Refining a minibinder against a diatom acyl carrier protein

The surface this binder covers is a mostly helical stretch of the acyl carrier protein from Coscinodiscophyceae, where a strip of hydrophobic side chains runs between acidic ones and leads into an acidic loop. The structures and binding effects described here come from computation, and none has been measured in the laboratory.

The target sequence is: MKSLFLAALVGSASAFAPSRPAFASRSTSLFMAEGVEERVRELVKSQLNPDGDFEDSASFMDDLGADSLDAVELIMSLEEEFEIEIPDDEVEGITTVQAAIDFVKGKQ

The starting binder, 79 residues long, is: SPLSRAQRERLEALEALLQLRGLRHAARRARAQGGSESGRRTLRAVRRAYDAFRPTYEEVGRKHPLVAKRARLVEDLLN

Predicted complex (target, then binder):
Amino acid sequence: MKSLFLAALVGSASAFAPSRPAFASRSTSLFMAEGVEERVRELVKSQLNPDGDFEDSASFMDDLGADSLDAVELIMSLEEEFEIEIPDDEVEGITTVQAAIDFVKGKQ
Amino acid sequence: SPLSRAQRERLEALEALLQLRGLRHAARRARAQGGSESGRRTLRAVRRAYDAFRPTYEEVGRKHPLVAKRARLVEDLLN
């Protein structure tokens, strides 16, 4: 019963977020086709505003100038962008752009 | 140790964001339970905690717009 109810609730996720199916227009589809890597990089750029380009190996705090507040804000932006939950015990391991990419990919 | 005003304000924002993140996660999990008794108990607990700290979130949110934004997301999940 729980499984069937949860499956029905997941199956009606379009009712909870009806704009997403409608928002999957041609433009949105092309944007989503850029993949997780580019979306994560854009979040890092917009949230941390780094000086110039960075590699995916860059550390938020060591290389991109983030403090603890910036890091939490970035984690929360990732959760919102990808509609995922990042457990507290996994947040400590998300210290680089690549780690954020890998985590998001593992949750999809 | 003595913290500057800016450091105190950033710590306040950090604490508020962590609380709001936890409340959002609990509310989302409770709603995923589809109105079960356990889910309803959790939503009531989240609402009580949010209401108790709402003045803090409003005060901190005036200085840190992300805190205000995250408080609104939690409130939306509760309504």

The binder's first helix lays Ala13, Leu14, Leu17 and Leu18 along the target's Leu69, Val72, Glu73 and Met76, with Arg10 at one end and Arg21, His25 and Arg29 at the other. Its third helix adds Leu66, Lys69 and Arg70. All mutations are in the binder, and each variant is made from and compared with the parent sequence, the best design up to that point.

With Leu18 to Ile and Arg21 to Phe, the binder is predicted to hold the target far less firmly. In the parent, Leu18 rests on the target's Val72, while Arg21 lies against the target's Met76, forms salt bridges with its Glu79 and Asp88, and hydrogen-bonds to its Ile86 backbone. The variant cannot be placed reliably. Phenylalanine offers none of those polar bonds, a plausible cause, though the isoleucine may contribute.

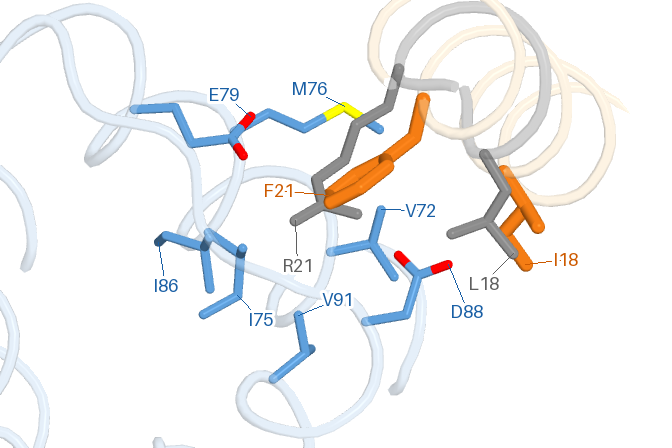
Arg21 to Phe and Leu18 to Ile near the target's Val72, Glu79 and Asp88, with old side chains gray, new ones orange and target residues blue. Dashes in these pictures mark polar contacts in a single prediction; the text goes by what most predictions agree on, which may be fewer bonds.

Predicted affinity after Leu14 to Val and Arg28 to Ser is essentially unchanged, so the parent stays. The shorter valine keeps the target's Leu69 but loses its Val72, and Arg28 had little contact to give up. The binder's Leu17 now reaches that valine and its Arg24 pairs with the target's Glu79, which may compensate.

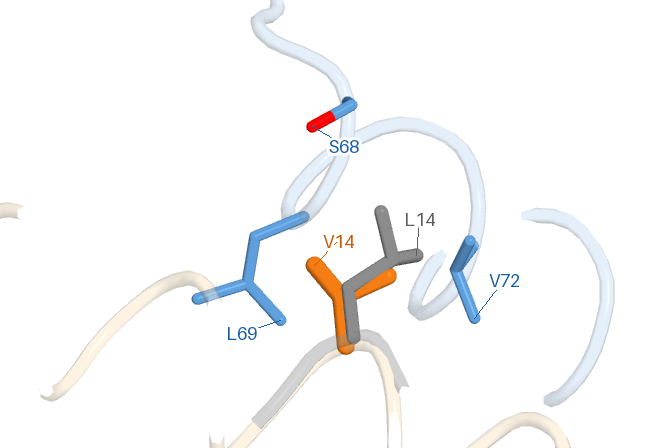
Leu14 to Val beside the target's Ser68, Leu69 and Val72.

Compared with the parent sequence, the binder carrying Leu17 to Phe and Lys69 to Tyr shows a large loss of predicted affinity. Leu17 sits against the target's Glu73 and Met76, and Lys69 pairs with its Glu80. No dependable pose emerges, so a crowding ring and a missing charge both remain possible explanations.

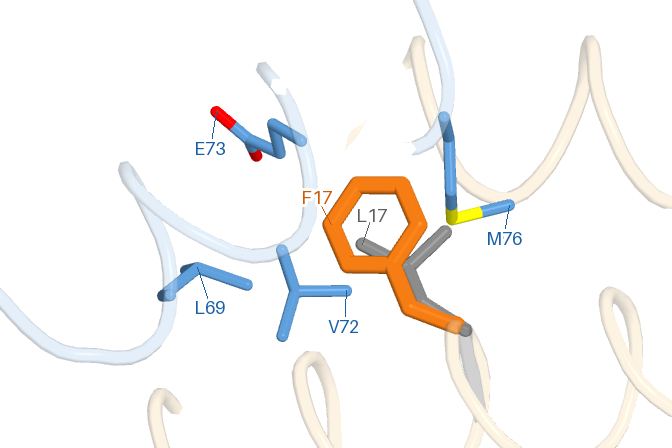
Leu17 to Phe, overlaid on the earlier pose, with the target's Val72, Glu73 and Met76.

With Leu18 to Asp and Arg21 to Asn, the modelled binder holds the target less firmly, and its placement is uncertain. Aspartate would put a charge against the target's hydrophobic Val72, and asparagine cannot form salt bridges with its Glu79 and Asp88. Either could be costly.

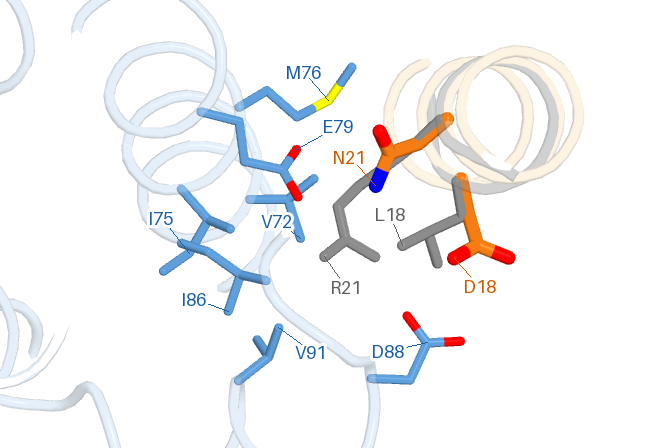
Arg21 to Asn and Leu18 to Asp, overlaid on the earlier pose, near the target's Val72, Glu79 and Asp88.

Computed affinity after Arg28 to His and Arg29 to Gly is reduced. Arg28 only grazes the target's Glu83 and Ile84, whereas Arg29 pairs with its Glu85. The variant has no trustworthy pose, but it sheds positive charge beside an acidic loop, and glycine may also loosen the helix.

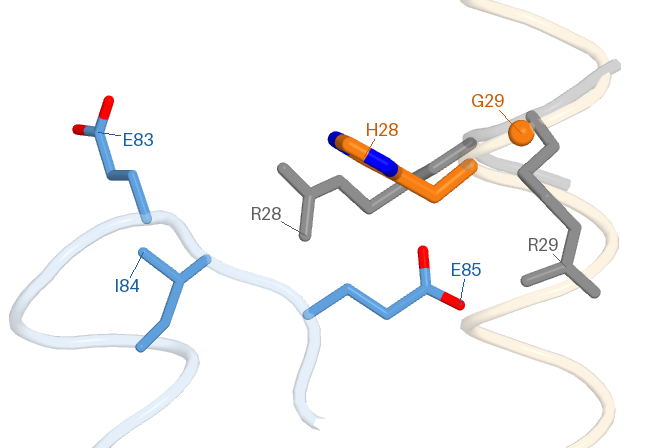
Arg28 to His and Arg29 to Gly beside the target's Glu83, Ile84 and Glu85.

Relative to the parent, the binder carrying Arg24 to Leu and Ala32 to Leu shows no real change in predicted affinity and is not kept. Arg24 only brushes the target's Glu79 in this parent, and neither leucine finds a lasting partner. The salt bridge from the binder's Lys69 to the target's Glu80 also disappears, at no apparent cost.

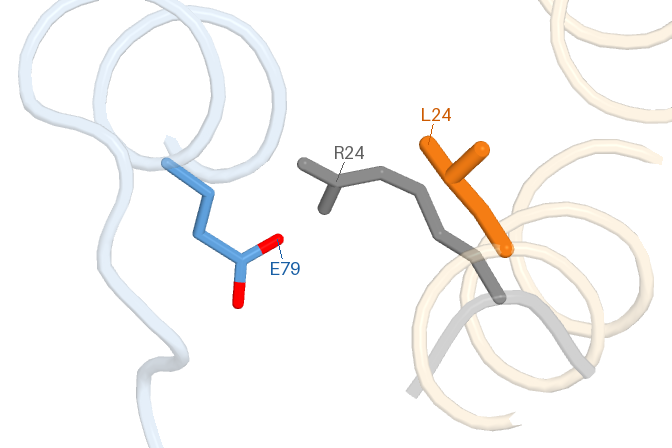
Arg24 to Leu near the target's Glu79.

With Ala45 to Glu and Arg70 to Asn, the binder is predicted to hold the target much more firmly, and this becomes the parent sequence. Position 45 stays off the interface. Asn70 still touches the target's Met76 but gives up the arginine's bonds to that residue's backbone and to the target's Glu80. Meanwhile the binder's Leu14, Leu17 and Arg24 gain the target's Ser68, Val72 and Glu79, respectively. The smaller side chain may let the first helix settle, although the two mutations cannot be separated.

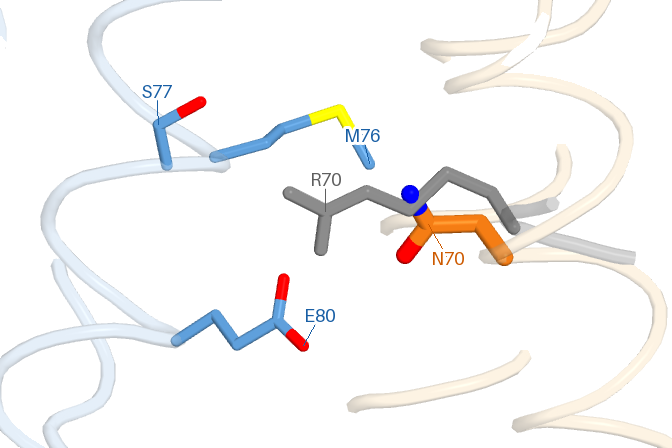
Arg70 to Asn beside the target's Met76, Ser77 and Glu80.

Predicted affinity after Arg21 to Asp and Arg29 to Glu is sharply reduced, and no reliable complex forms. Both arginines pair with target carboxylates, on Glu79, Asp88 and Glu85, so reversing their charges probably turns attraction into repulsion.

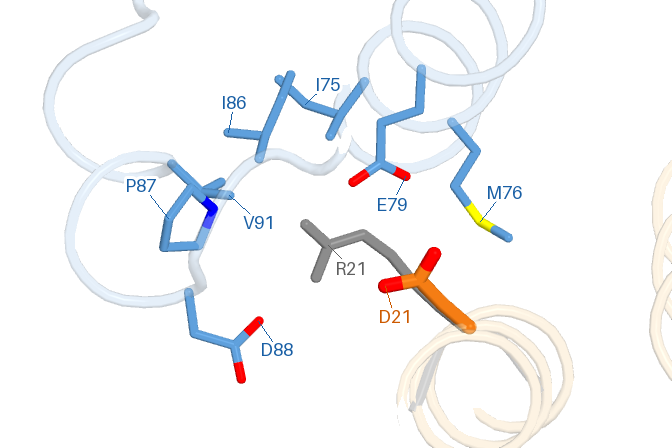
Arg21 to Asp, overlaid on the earlier pose, facing the target's Glu79, Ile86 and Asp88.

Against the parent, the binder carrying Arg29 to His and Leu66 to Lys shows about the same computed affinity, so the parent stands. His29 loses the salt bridge to the target's Glu85, and Lys66 leans on the target's Glu73 much as leucine does. That bridge therefore looks dispensable, unless the lysine offsets its loss.

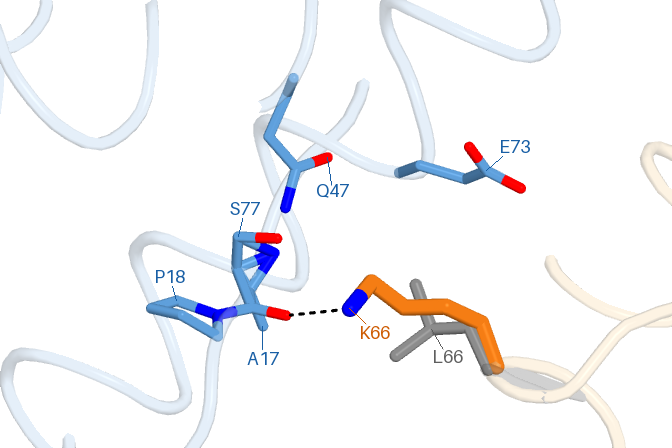
Leu66 to Lys near the target's Glu73 and Ser77, with the old binder overlaid on the new pose.

With Arg10 to Asn and Arg29 to Leu, the predicted hold on the target is far weaker. Arg10 bridges the target's Asp67 and Asp70 and lies along its Leu69, while asparagine only skims the leucine. Leu29 loses the target's Glu85, and the binder's Leu14 and Leu17 lose the target's Ser68 and Glu73. Since the previous variant tolerates losing the Arg29 bridge, Arg10 is the stronger suspect.

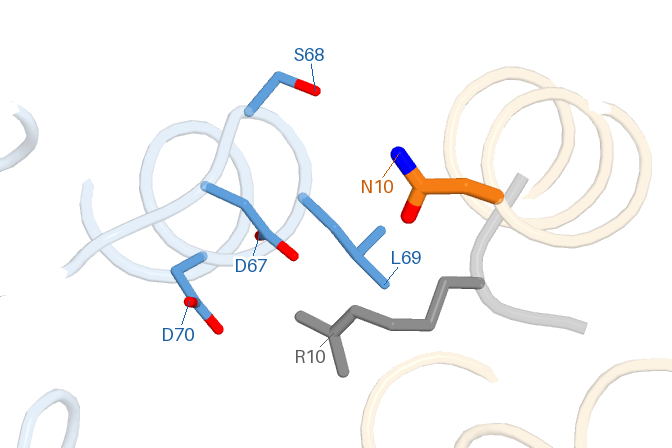
Arg10 to Asn beside the target's Asp67, Leu69 and Asp70.

Modelled affinity after Ala13 to Glu and Arg21 to Tyr falls steeply, with no credible pose. Glutamate brings bulk and charge to where alanine meets the target's Leu69, and tyrosine cannot replace the salt bridges to its Glu79 and Asp88. Both may be poor fits.

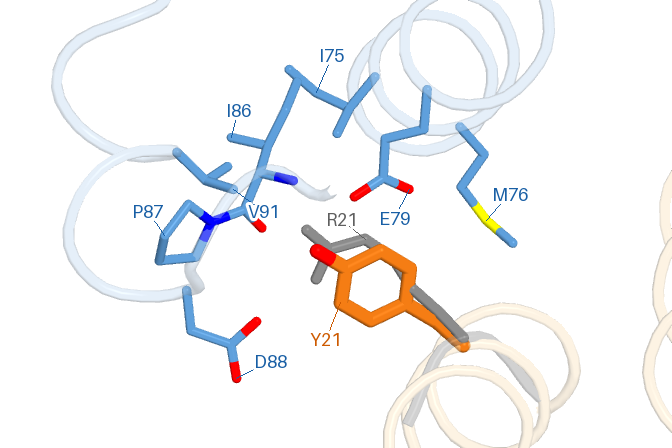
Arg21 to Tyr, overlaid on the earlier pose, near the target's Met76, Glu79 and Asp88.

Next to the parent, the binder carrying Leu14 to Phe and Arg21 to Ile shows a large drop in predicted affinity. Its position on the target is unresolved. The ring may crowd the target's Ser68, Leu69 and Val72, where leucine fits, and isoleucine leaves the target's Glu79 and Asp88 without their arginine.

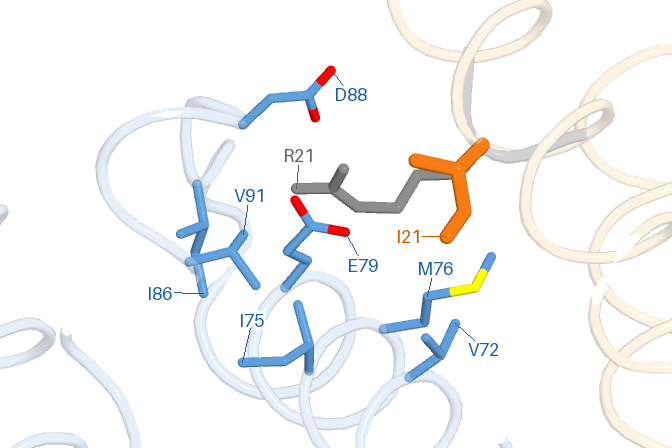
Arg21 to Ile, overlaid on the earlier pose, near the target's Met76, Glu79 and Asp88.

With Arg29 to Met and His64 to Tyr, the binder is expected to hold the target much less firmly. Met29 loses the target's Glu85, Tyr64 grazes the target's Leu69 just as histidine does, and the binder's Leu17 slips off the target's Glu73. Given the result with His29, these contacts do not readily explain so large a loss.

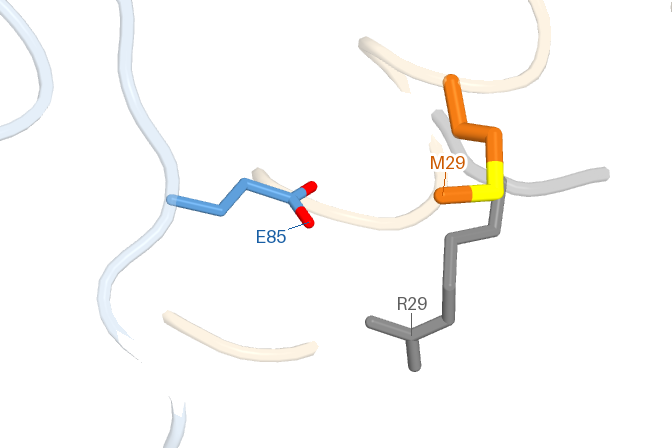
Arg29 to Met near the target's Glu85.

Computed affinity after Ala13 to Gln and Arg24 to Met is greatly reduced. Gln13 still meets the target's Leu69, but the binder's Leu17 leaves the target's Val72, and Met24 loses the salt bridge to the target's Glu79. That bridge was absent from the parent in which Leu24 was tolerated, so position 24 may matter more now. Glutamine could equally be wedging the helix away.

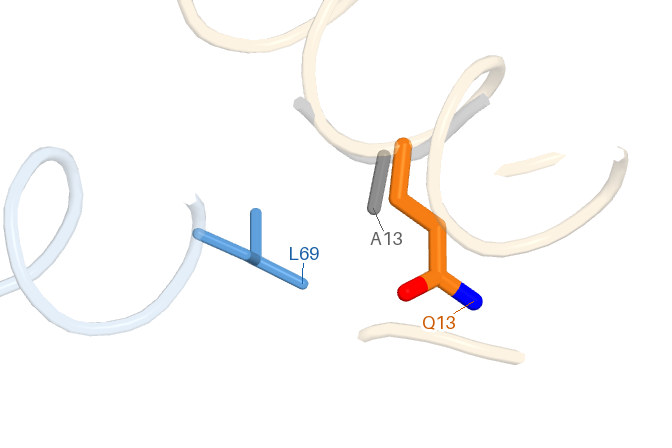
Ala13 to Gln against the target's Leu69.

In comparison to the parent, the binder carrying Ala13 to Leu and Arg21 to His shows a large predicted loss of affinity. Leu13 keeps the target's Leu69. His21 keeps its Met76, but makes only hydrogen bonds to its Glu79 and Asp88 and misses its Ile86 backbone. The binder shifts, with Leu18 touching the target's Leu4 and Arg28 replacing Arg29 on the target's Glu85. Hydrogen bonds may be a poor substitute for charge here, though the bulk at position 13 could share the blame.

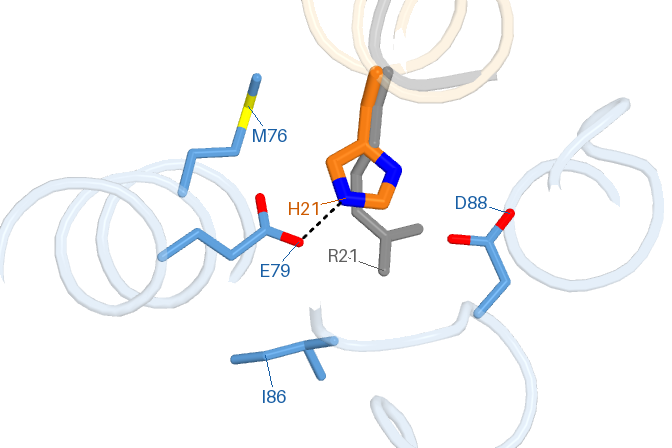
Arg21 to His with the target's Met76, Glu79, Ile86 and Asp88, the old binder overlaid on the new pose.

With Arg44 to Glu and Leu66 to Gly, the modelled binder holds the target far more firmly and becomes the parent sequence. Position 44 has no lasting contact before or after, and Gly66 nearly lets go of the target's Glu73. However, the binder's Leu17, Arg24 and Leu73 gain the target's Leu69, Met76 and Glu80, respectively. Removing a side chain may allow a closer approach, which lysine at 66 would not, but an indirect effect of Glu44 is also possible.

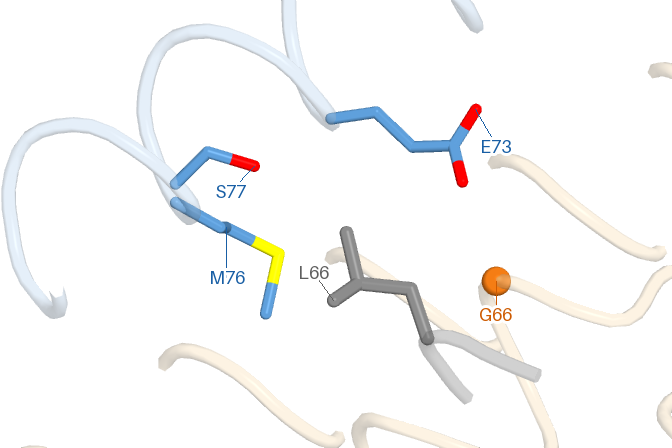
Leu66 to Gly near the target's Glu73, Met76 and Ser77.

Predicted affinity after His25 to Arg and Leu73 to Ile is improved, and both mutations are carried forward. His25 hydrogen-bonds to the target's Glu79 and rests on its Glu85. In a shifted pose, Arg25 stays against Glu85, forms salt bridges with it and the target's Asp88, and bonds to the target's Ile86 backbone. Ile73 simply keeps the contact with the target's Glu80, so the long, charged arginine is the likelier contributor.

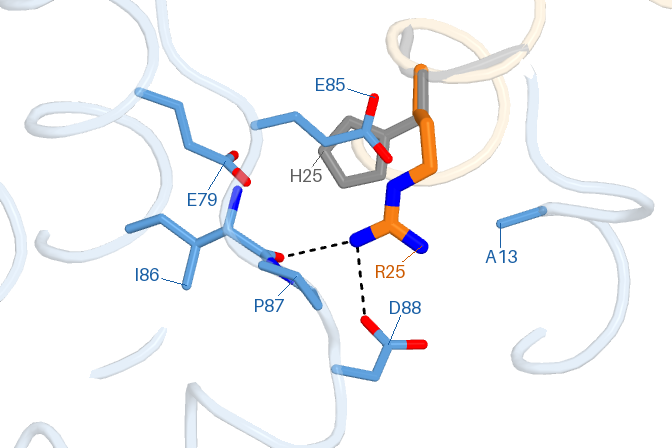
His25 to Arg with the target's Glu79, Glu85, Ile86 and Asp88, the old binder overlaid on the new pose.

Compared with the parent, the binder carrying Arg21 to Asn and Glu59 to Lys shows a large loss of computed affinity. Asn21 retains the target's Met76 but none of the bonds to its Glu79, Asp88 or Ile86. The pose shifts and the binder's Arg24 and Arg25 make new contacts with the target's Glu79, evidently without making up the difference. Position 59 stays clear of the target, which points to Arg21.

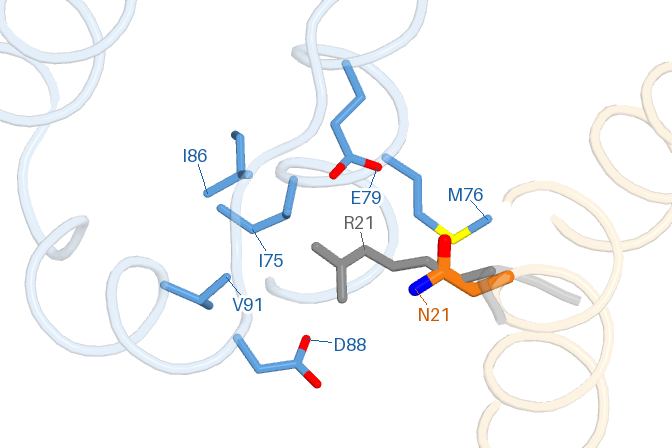
Arg21 to Asn near the target's Met76, Glu79, Ile86 and Asp88.

The best design combines His25 to Arg, Arg44 to Glu, Ala45 to Glu, Leu66 to Gly, Arg70 to Asn and Leu73 to Ile. It is predicted to bind far better than the start, with a confidently modelled interface.

Its sequence is: SPLSRAQRERLEALEALLQLRGLRRAARRARAQGGSESGRRTLEEVRRAYDAFRPTYEEVGRKHPGVAKNARIVEDLLN

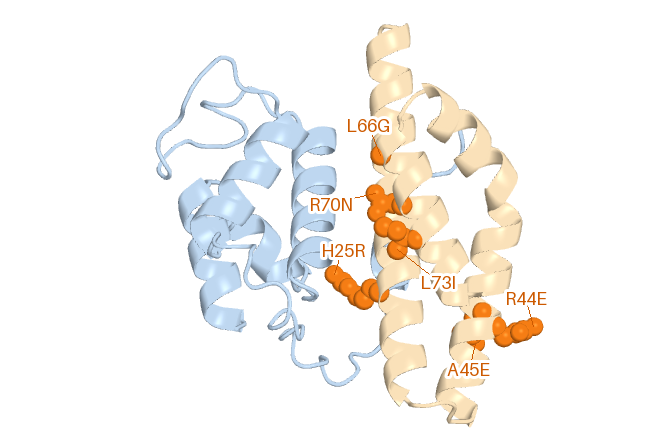
The final complex, with the target pale blue, the binder pale orange and side chains that differ from the start as orange spheres.

The predictions favor a helix with a hydrophobic middle and arginines at both ends. Binder Leu14, Leu17 and Leu18 cover the target's Leu69, Val72 and Met76, with a small Ala13 alongside. Binder Arg10 meets the target's Asp67 and Asp70, while Arg21 and Arg25 engage its Glu79, Glu85, Asp88 and Ile86 backbone. Binder Arg24, Arg28 and Arg29 add salt bridges but appear more replaceable in some backgrounds. On the third helix, the favored design has small residues at 66 and 70 and isoleucine at 73.

The predictions argue most consistently against replacing binder Arg21. They also disfavor enlarging Ala13, putting aromatic rings at 14 or 17, and placing acidic side chains opposite the target's hydrophobic strip or its carboxylates. Because every variant carries two mutations, these preferences remain inferences about the individual positions.